Designing a minibinder for the MPN domain of human COP9 signalosome complex subunit 6

Target sequence: VALHPLVILNISDHWIRMRSQEGRPVQVIGALIGKQEGRNIEVMNSFELLSHTVEEKIIIDKEYYYTKEEQFKQVFKELEFLGWYTTGGPPDPSDIHVHKQVCEIIESPLFLKLNPMTKHTDLPVSVFESVIDI

Starting binder, 91 residues: SEEFTPEEVRAYEKNAKKYFSEELTREILSLLMEIESDKMRLELLRVVKRVIPSGKLSKEELLEILREVRRVYRSPREFRRVLRRVRRRVQ

Computed backbone of the complex, before any changes:
């Protein structure tokens, strides 16, 4: 999986902006887009998603997603939805719940998690290719 | 994000591989963590994000700019001077 720097910049921008707005760190969520040609996956760009919490569960606004994806496909026909991103520490069980929602949209989506607060680790990015039975 | 025009997609595709670098990604993230002001972080990010579609800076030139920012960010005046220079370069 090839991850373009623009994606990291977008995720960082999203997270910093929301932290500034809320006055505290908050988890952000978005879509990964790019190209898949056979076994070669390039994550080239991203866009932010809407979500809301219902009874302590994060629910992706799928209608918003489909609207945004349709807009992208009309202009960027070669870019496809590849998976989703979030921010925070190591992957945890709540991420599985969101990931299953993305699996309702595409099979085997990528899962990317960026920890924007780490100063002393190597690259703080985890990328997972999932299968349906996660 | 949602503001990509067909021209920007073509520019991005043309230029993306010259910026595809673990070194560049690490330098950007390290600098963002070192800067203490979210306002300054966002200013830096927005300038760097314009570099990719412009294609007007090499990867090495961008790395040198990031190193210059690391040296001067504690002075908001010098920080903004560096960013203004980059903005003019990629217009």

The site centres on a target helix that offers hydrophobic L6, I8, L9 and I16 beside charged D13, R17 and R19. Binder helix 3 lies against it. Binder helix 1 reaches target M44, V75 and F76, while helix 2 reaches the target loop from P116 to P124. All structures and binding outcomes here are computed, and none is measured.

Each round is compared with the baseline, the best design so far. Changes always name binder residues.

Round 1. With a budget only for variants that improve binding, does F20T/R41Y qualify?

Result: It doesn't; predicted binding drops sharply. In the baseline, binder F20 rests against target A2, L3 and H4, and binder R41 against target I16. The variant cannot be placed reliably, so its contacts offer no explanation.

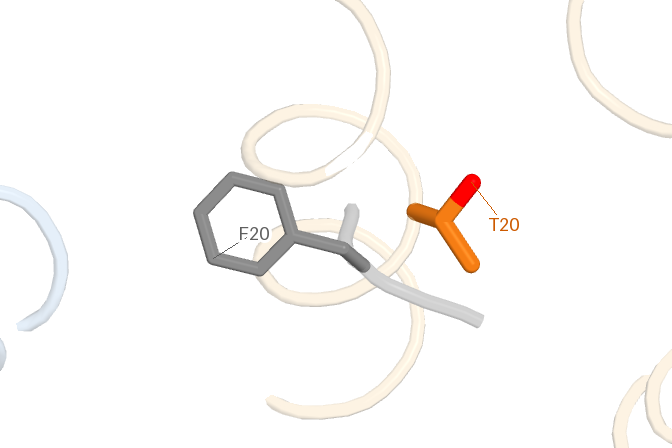
F20T with the old binder overlaid on the new pose, old side chain gray and new orange; target residues, otherwise blue, are too distant to appear. Dashes in these pictures mark polar contacts in a single prediction; only those that persist from model to model count as bonds in the text.

Round 2. Should we prioritize E13D/R26H/I28T/L29H?

Result: Probably not; modelled binding likely falls. Binder T28 only grazes target L9, and binder H29 gives up target I8 while reaching L114. Binder H26 gains packing around target P124, but the pose shifts. Polar side chains may suit the hydrophobic target I8 and L9 poorly.

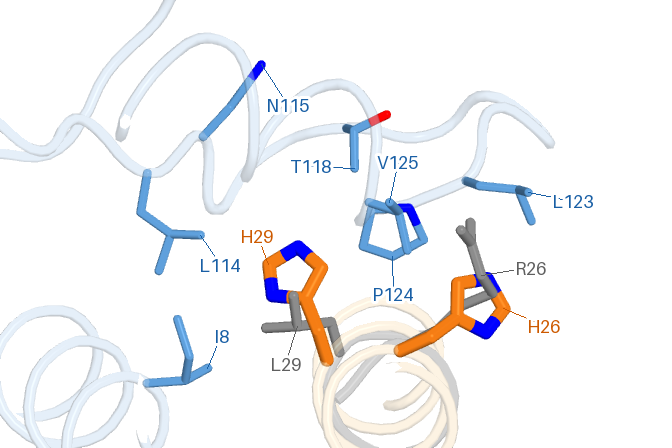
L29H and R26H with target I8, L114, L123, P124 and V125.

Round 3. Is binding preserved, improved or reduced following F20D/L29F/M33Q/L45I?

Result: Greatly improved in the prediction, and this becomes the baseline. Binder F29 keeps target I8 and P124 and adds L114, plausibly filling that hydrophobic patch better. Binder Q33 hydrogen-bonds to the target backbone at P116 and T118, where methionine only packed. Binder I45 keeps the same partners, and binder D20 stays on target H4 despite the like charge of nearby E42. No single change can claim the gain.

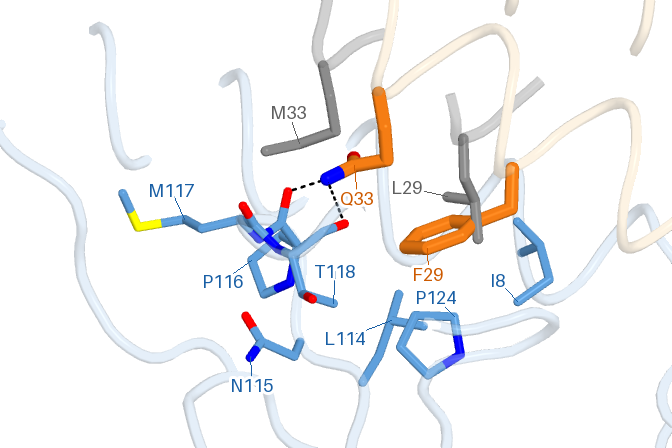
L29F and M33Q with target I8, L114, P116, T118 and P124.

Round 4. Does E13L/I28Y favour binding or disfavour it?

Result: It is predicted to disfavour it strongly. Binder L13 finds target M44, and binder Y28 hydrogen-bonds to target S12. However, binder Y12 loses its hydrogen bond to the target M44 backbone, and binder K17 its salt bridge to target E42. Those losses may outweigh the local gains.

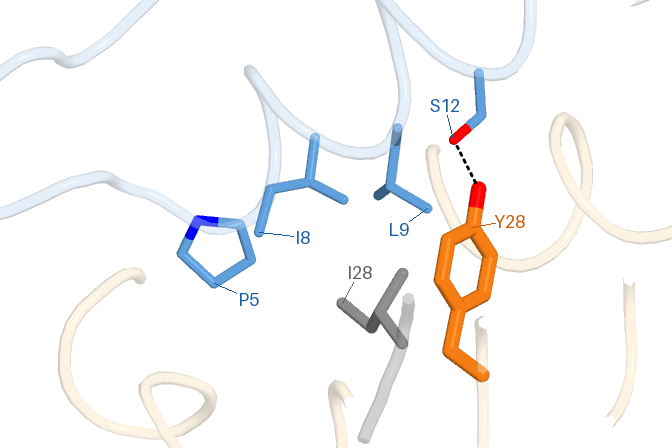
I28Y with target P5, I8, L9 and S12.

Round 5. What does F4K/D20H/F29L/Q33Y do to complex formation?

Result: It is predicted to be slightly disfavoured. Binder K4 lets go of target L6, and binder L29 no longer reaches target L114. Binder Y33 moves the backbone hydrogen bonding to target K119. Reduced hydrophobic packing could explain the small decline.

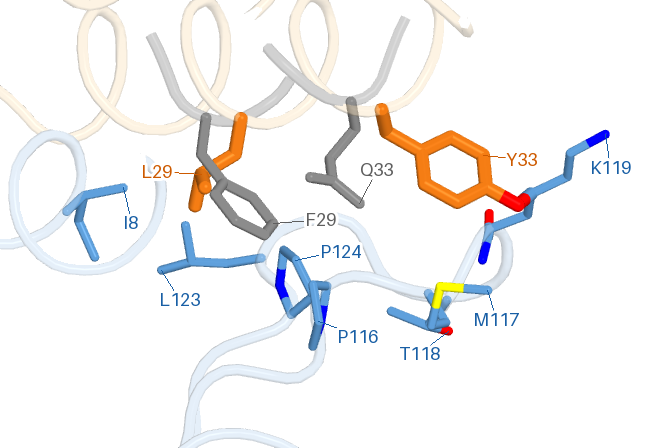
F29L and Q33Y with target I8, M117, T118, K119 and P124.

Round 6. If we can afford only improved binders, does D20H/I52W make the cut?

Result: No; computed binding goes far down. Binder H20 adds target A2, and binder W52 adds target L9, yet binder Y12 and T25 lose their hydrogen bonds to the target backbone. Since D20H also appears in the milder round 5, the bulky tryptophan is the likelier cause, though it is not tested alone.

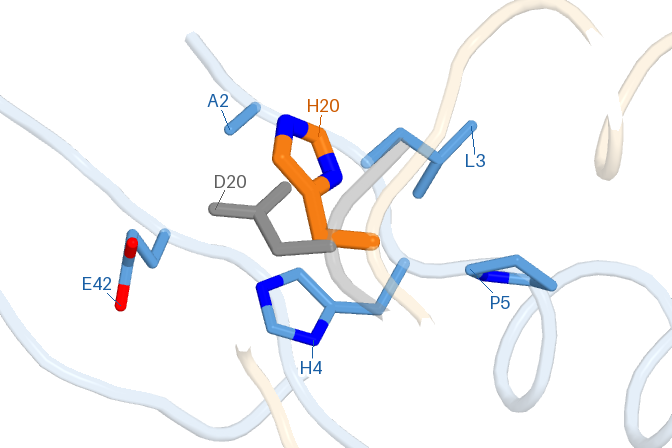
D20H with target A2, H4 and E42.

Round 7. Does Y12A/L42F deserve priority?

Result: No; predicted binding falls. Binder Y12 lies against target L6 and F76 and bonds to the M44 backbone, and alanine keeps none of this. Binder F42 trades target D13 for R17 while staying on I16. Losing the tyrosine seems the simplest explanation.

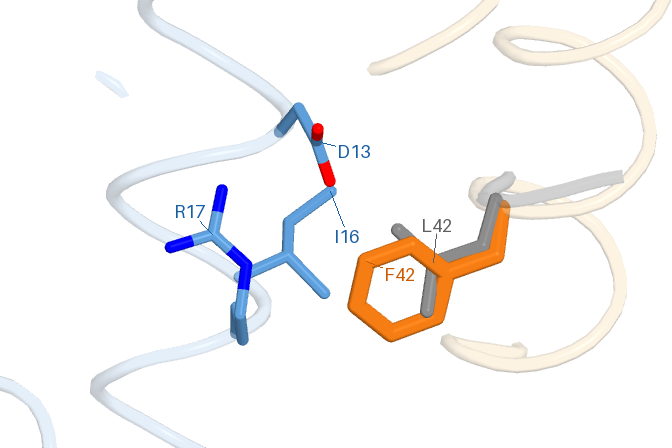
L42F with target D13, I16 and R17.

Round 8. Does A16D/T25L preserve, improve or reduce binding?

Result: Modelled binding is reduced. Leucine lacks the hydroxyl of binder T25, and the hydrogen bond to the target L3 backbone disappears. Binder D16 finds no stable partner, and the pose moves. An unpaired charge so near the interface may be costly.

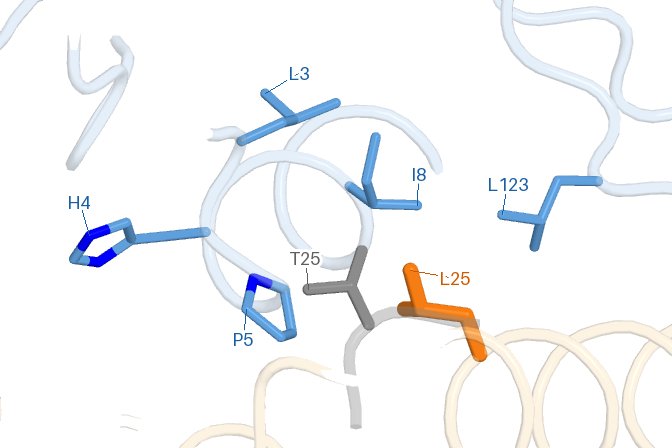
T25L with target L3, P5, I8 and L123.

Round 9. Is binding favoured or disfavoured by F29V/L42R?

Result: Disfavoured, by the prediction. The smaller binder V29 falls short of target L114. Binder R42 forms a salt bridge with target D13 but also approaches the positive target R17. Thinner packing and repulsion may both contribute.

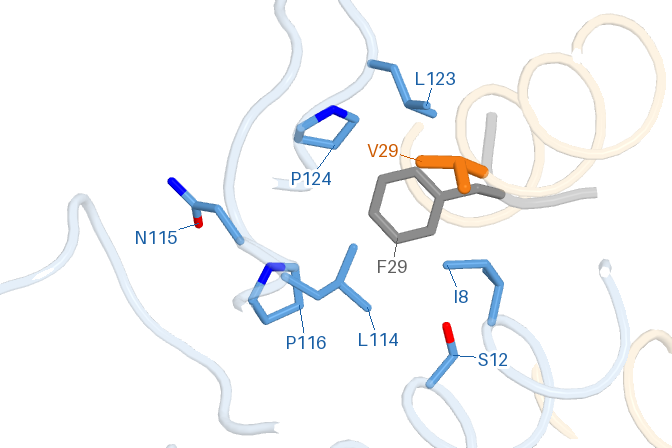
F29V with target I8, L114, L123 and P124.

Round 10. How should F4Y/V9M/T25V/R41W affect complex formation?

Result: It is predicted to be about unaffected, so the baseline stays. Binder V25 cannot hydrogen-bond to target L3 as threonine does, but still touches it. Binder W41 spreads over target S12, W15 and I16 and removes a positive charge near R19. Binder Y4 and M9 keep target L6 and F76, respectively. Gains and losses may cancel.

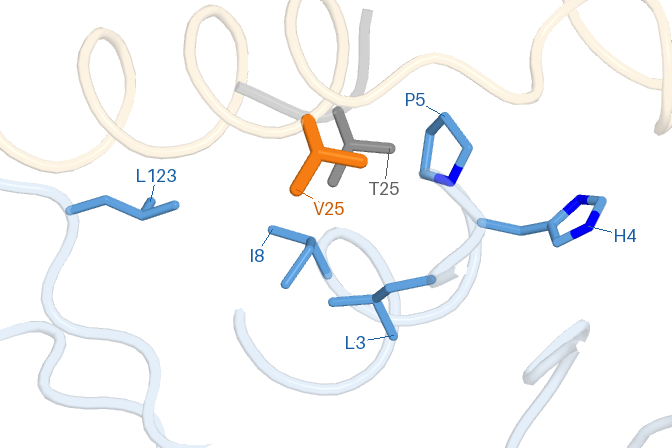
T25V with target L3, P5, I8 and L123.

Round 11. On a budget reserved for gains, does E13F/Y19I/R41E/I45M qualify?

Result: It doesn't; expected binding falls steeply. Binder E41 pairs with target R19, but the pose changes. Binder F13 lands on a different patch, around target I96 and F111, while binder V9 and Y12 lose packing partners. The new hydrophobic side chains may draw helix 1 out of place.

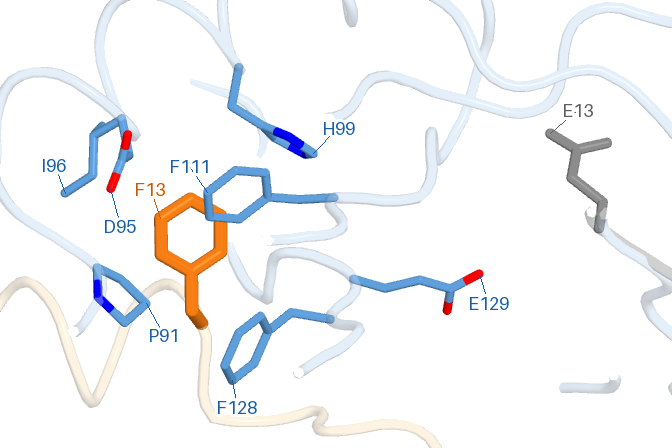
E13F, with the old binder overlaid on the new pose, near target P91, I96, H99, F111 and F128.

Round 12. Should D20S/L42Y move up the queue of binders to make?

Result: There is no particular reason; predicted binding is about unchanged. Binder S20 hydrogen-bonds to target H4 and removes a negative charge near E42, while binder Y42 only brushes target D13 and leaves I16. One effect may offset the other.

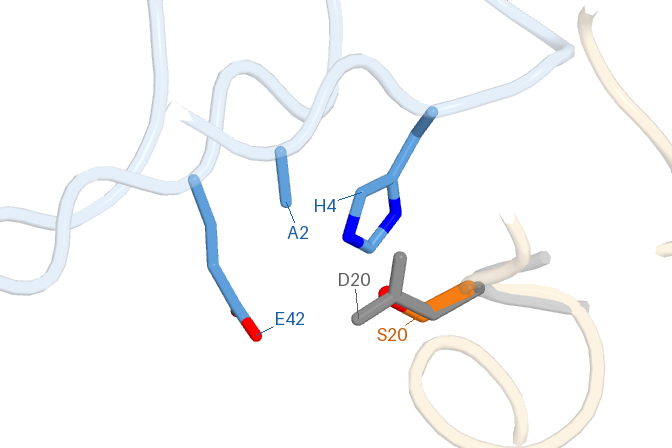
D20S with target A2, H4 and E42.

Round 13. After Y12L/R26Q/R41D/V48Y, is binding preserved, improved or reduced?

Result: Reduced, as computed. Binder L12 keeps target L6 but loses F76 and the bond to the M44 backbone. Binder Q26 leaves target L123, binder D41 and Y48 gain no partners, and the pose shifts. As in round 7, the missing Y12 is a reasonable suspect.

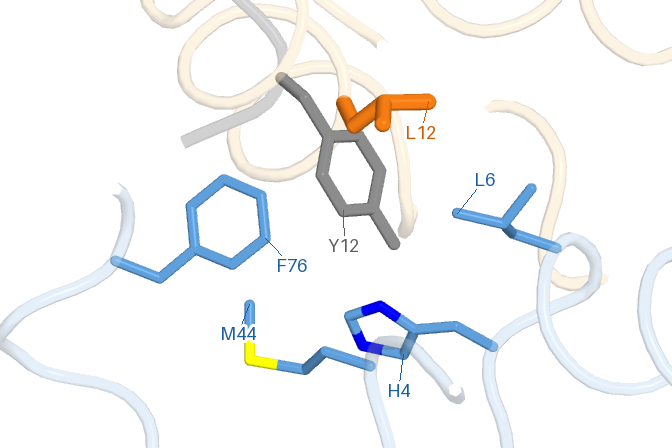
Y12L with target H4, L6, M44 and F76.

Round 14. Does A16N/I28M work for binding or against it?

Result: Strongly against it, in the prediction. Binder N16 hydrogen-bonds to target H4, and binder M28 stays on target L9, so the local contacts do not explain the drop. Elsewhere, binder K17 loses target E42, and binder T25 loses target L3 and P5.

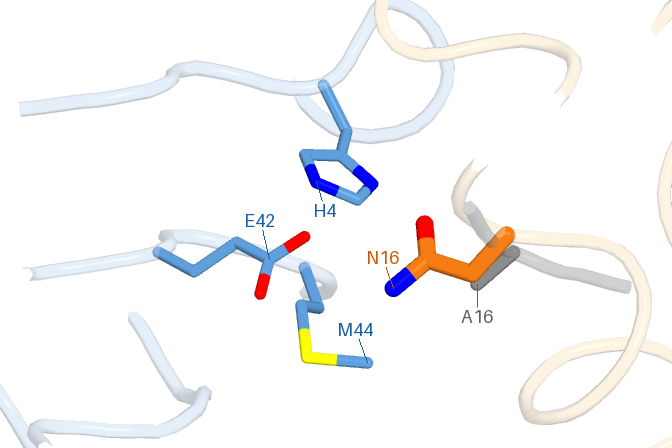
A16N with target H4, E42 and M44.

Round 15. If only improvements get made, does V9N/K17R qualify?

Result: It qualifies; predicted binding goes up, and both changes enter the baseline. Binder R17 keeps the salt bridge to target E42, though near the positive K35. Binder N9 retains target F76 but loses V75, and binder Y12 adds target N45. These modest differences do not clearly account for the gain.

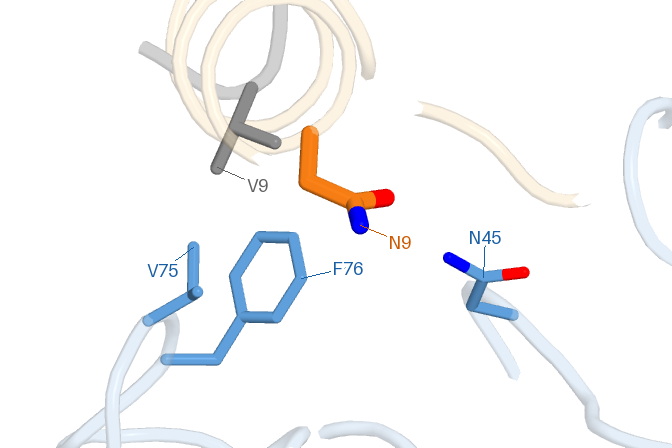
V9N with target N45, V75 and F76.

Round 16. Would you prioritize S1Q/D20Q/Q33Y/R41E?

Result: Nothing argues for it; modelled binding is about level, and the baseline holds. Binder E41 turns repulsion from target R19 into a salt bridge. Binder Y33 lies along target M117 to K119 without glutamine's backbone bonds, and binder Q1 gives up hydrogen bonds to target D13 and R17. The trade appears even.

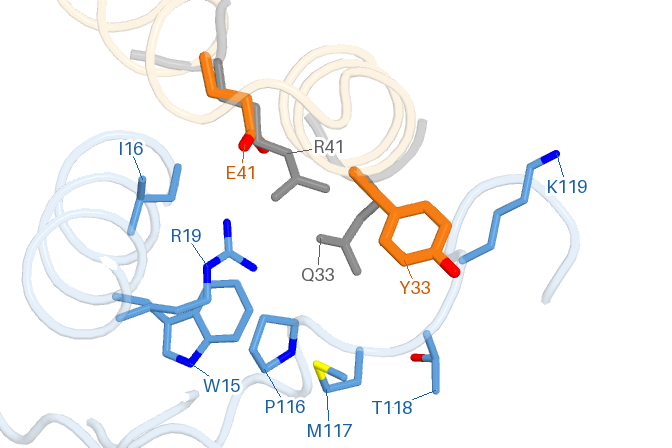
Q33Y and R41E with target I16, R19, M117, T118 and K119.

Round 17. Is binding preserved, improved or reduced by N9L/P53Y?

Result: Improved, by the prediction, and both changes are carried forward. Binder L9 covers target V75 as well as F76. Where proline has no lasting contact, binder Y53 rests on target L6 and hydrogen-bonds to N45. Binder E13 also bonds to the target backbone at K77 and E78, and binder R17 adds a salt bridge to target E37. The broader interface plausibly explains the gain.

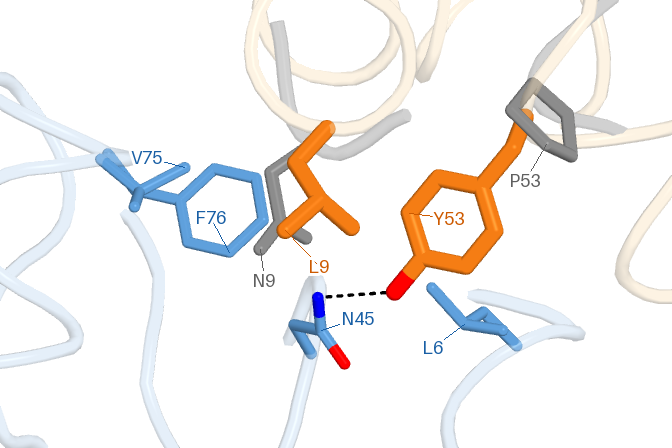
N9L and P53Y with target L6, N45, V75 and F76.

Round 18. Does S1H/D38I favour binding or disfavour it?

Result: It is predicted to disfavour it slightly. Binder I38 stays against target I16 but cannot keep aspartate's salt bridge to R19. Binder H1 gains a hydrogen bond to target R17, which may partly compensate.

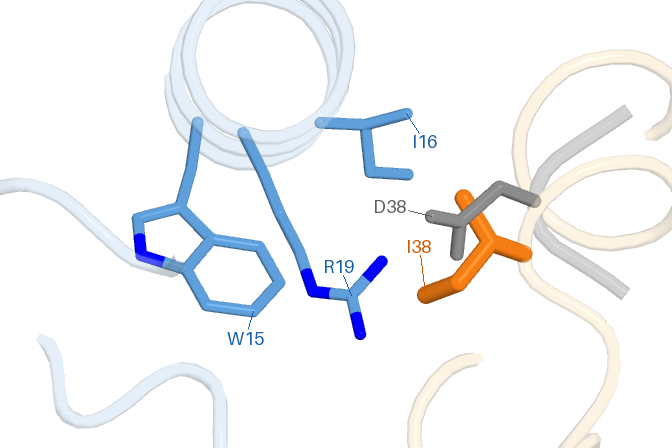
D38I with target W15, I16 and R19.

The best design overall comes from round 17. It differs from the start by V9L/K17R/F20D/L29F/M33Q/L45I/P53Y and is predicted to bind far better, with a confidently modelled interface.

Final binder: SEEFTPEELRAYEKNARKYDSEELTREIFSLLQEIESDKMRLELIRVVKRVIYSGKLSKEELLEILREVRRVYRSPREFRRVLRRVRRRVQ

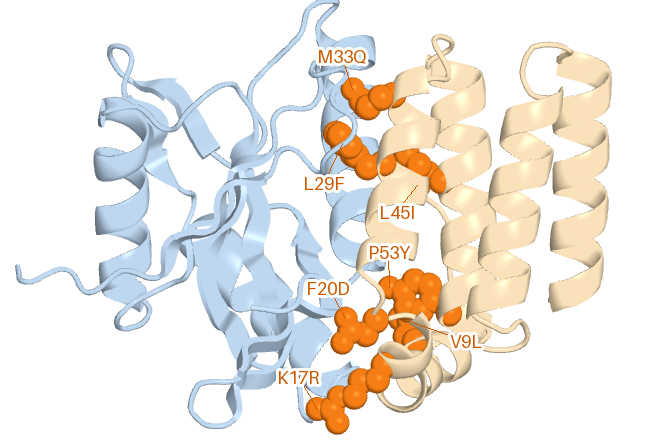
The final complex, target pale blue and binder pale orange, with side chains that differ from the start as orange spheres.

What, then, does this target want? Because changes come in groups, each preference is an inference. The predictions favour hydrophobic cover for the target helix: binder I28, I45 and V48 on target L9, binder I52 on target P5, and binder L42 on target I16. Around that core they favour aromatics, with binder F29 reaching target L114, and binder Y12 and Y53 combining packing on target L6 with hydrogen bonds to the M44 backbone and N45.

At the edges, the predictions favour binder L9 on target V75 and F76, binder R17 facing the acidic target E37 and E42, and binder D38 facing target R19. Binder Q33 bonds to the target loop backbone, though tyrosine can be accommodated there. Binder positions 20 and 41 also accept several side chains in some combinations.

The predictions argue against removing binder Y12, shrinking F29, replacing I28, putting larger polar residues at A16, or adding hydrophobic bulk at positions 13 and 52. A new local contact is a poor guide when established contacts elsewhere are lost.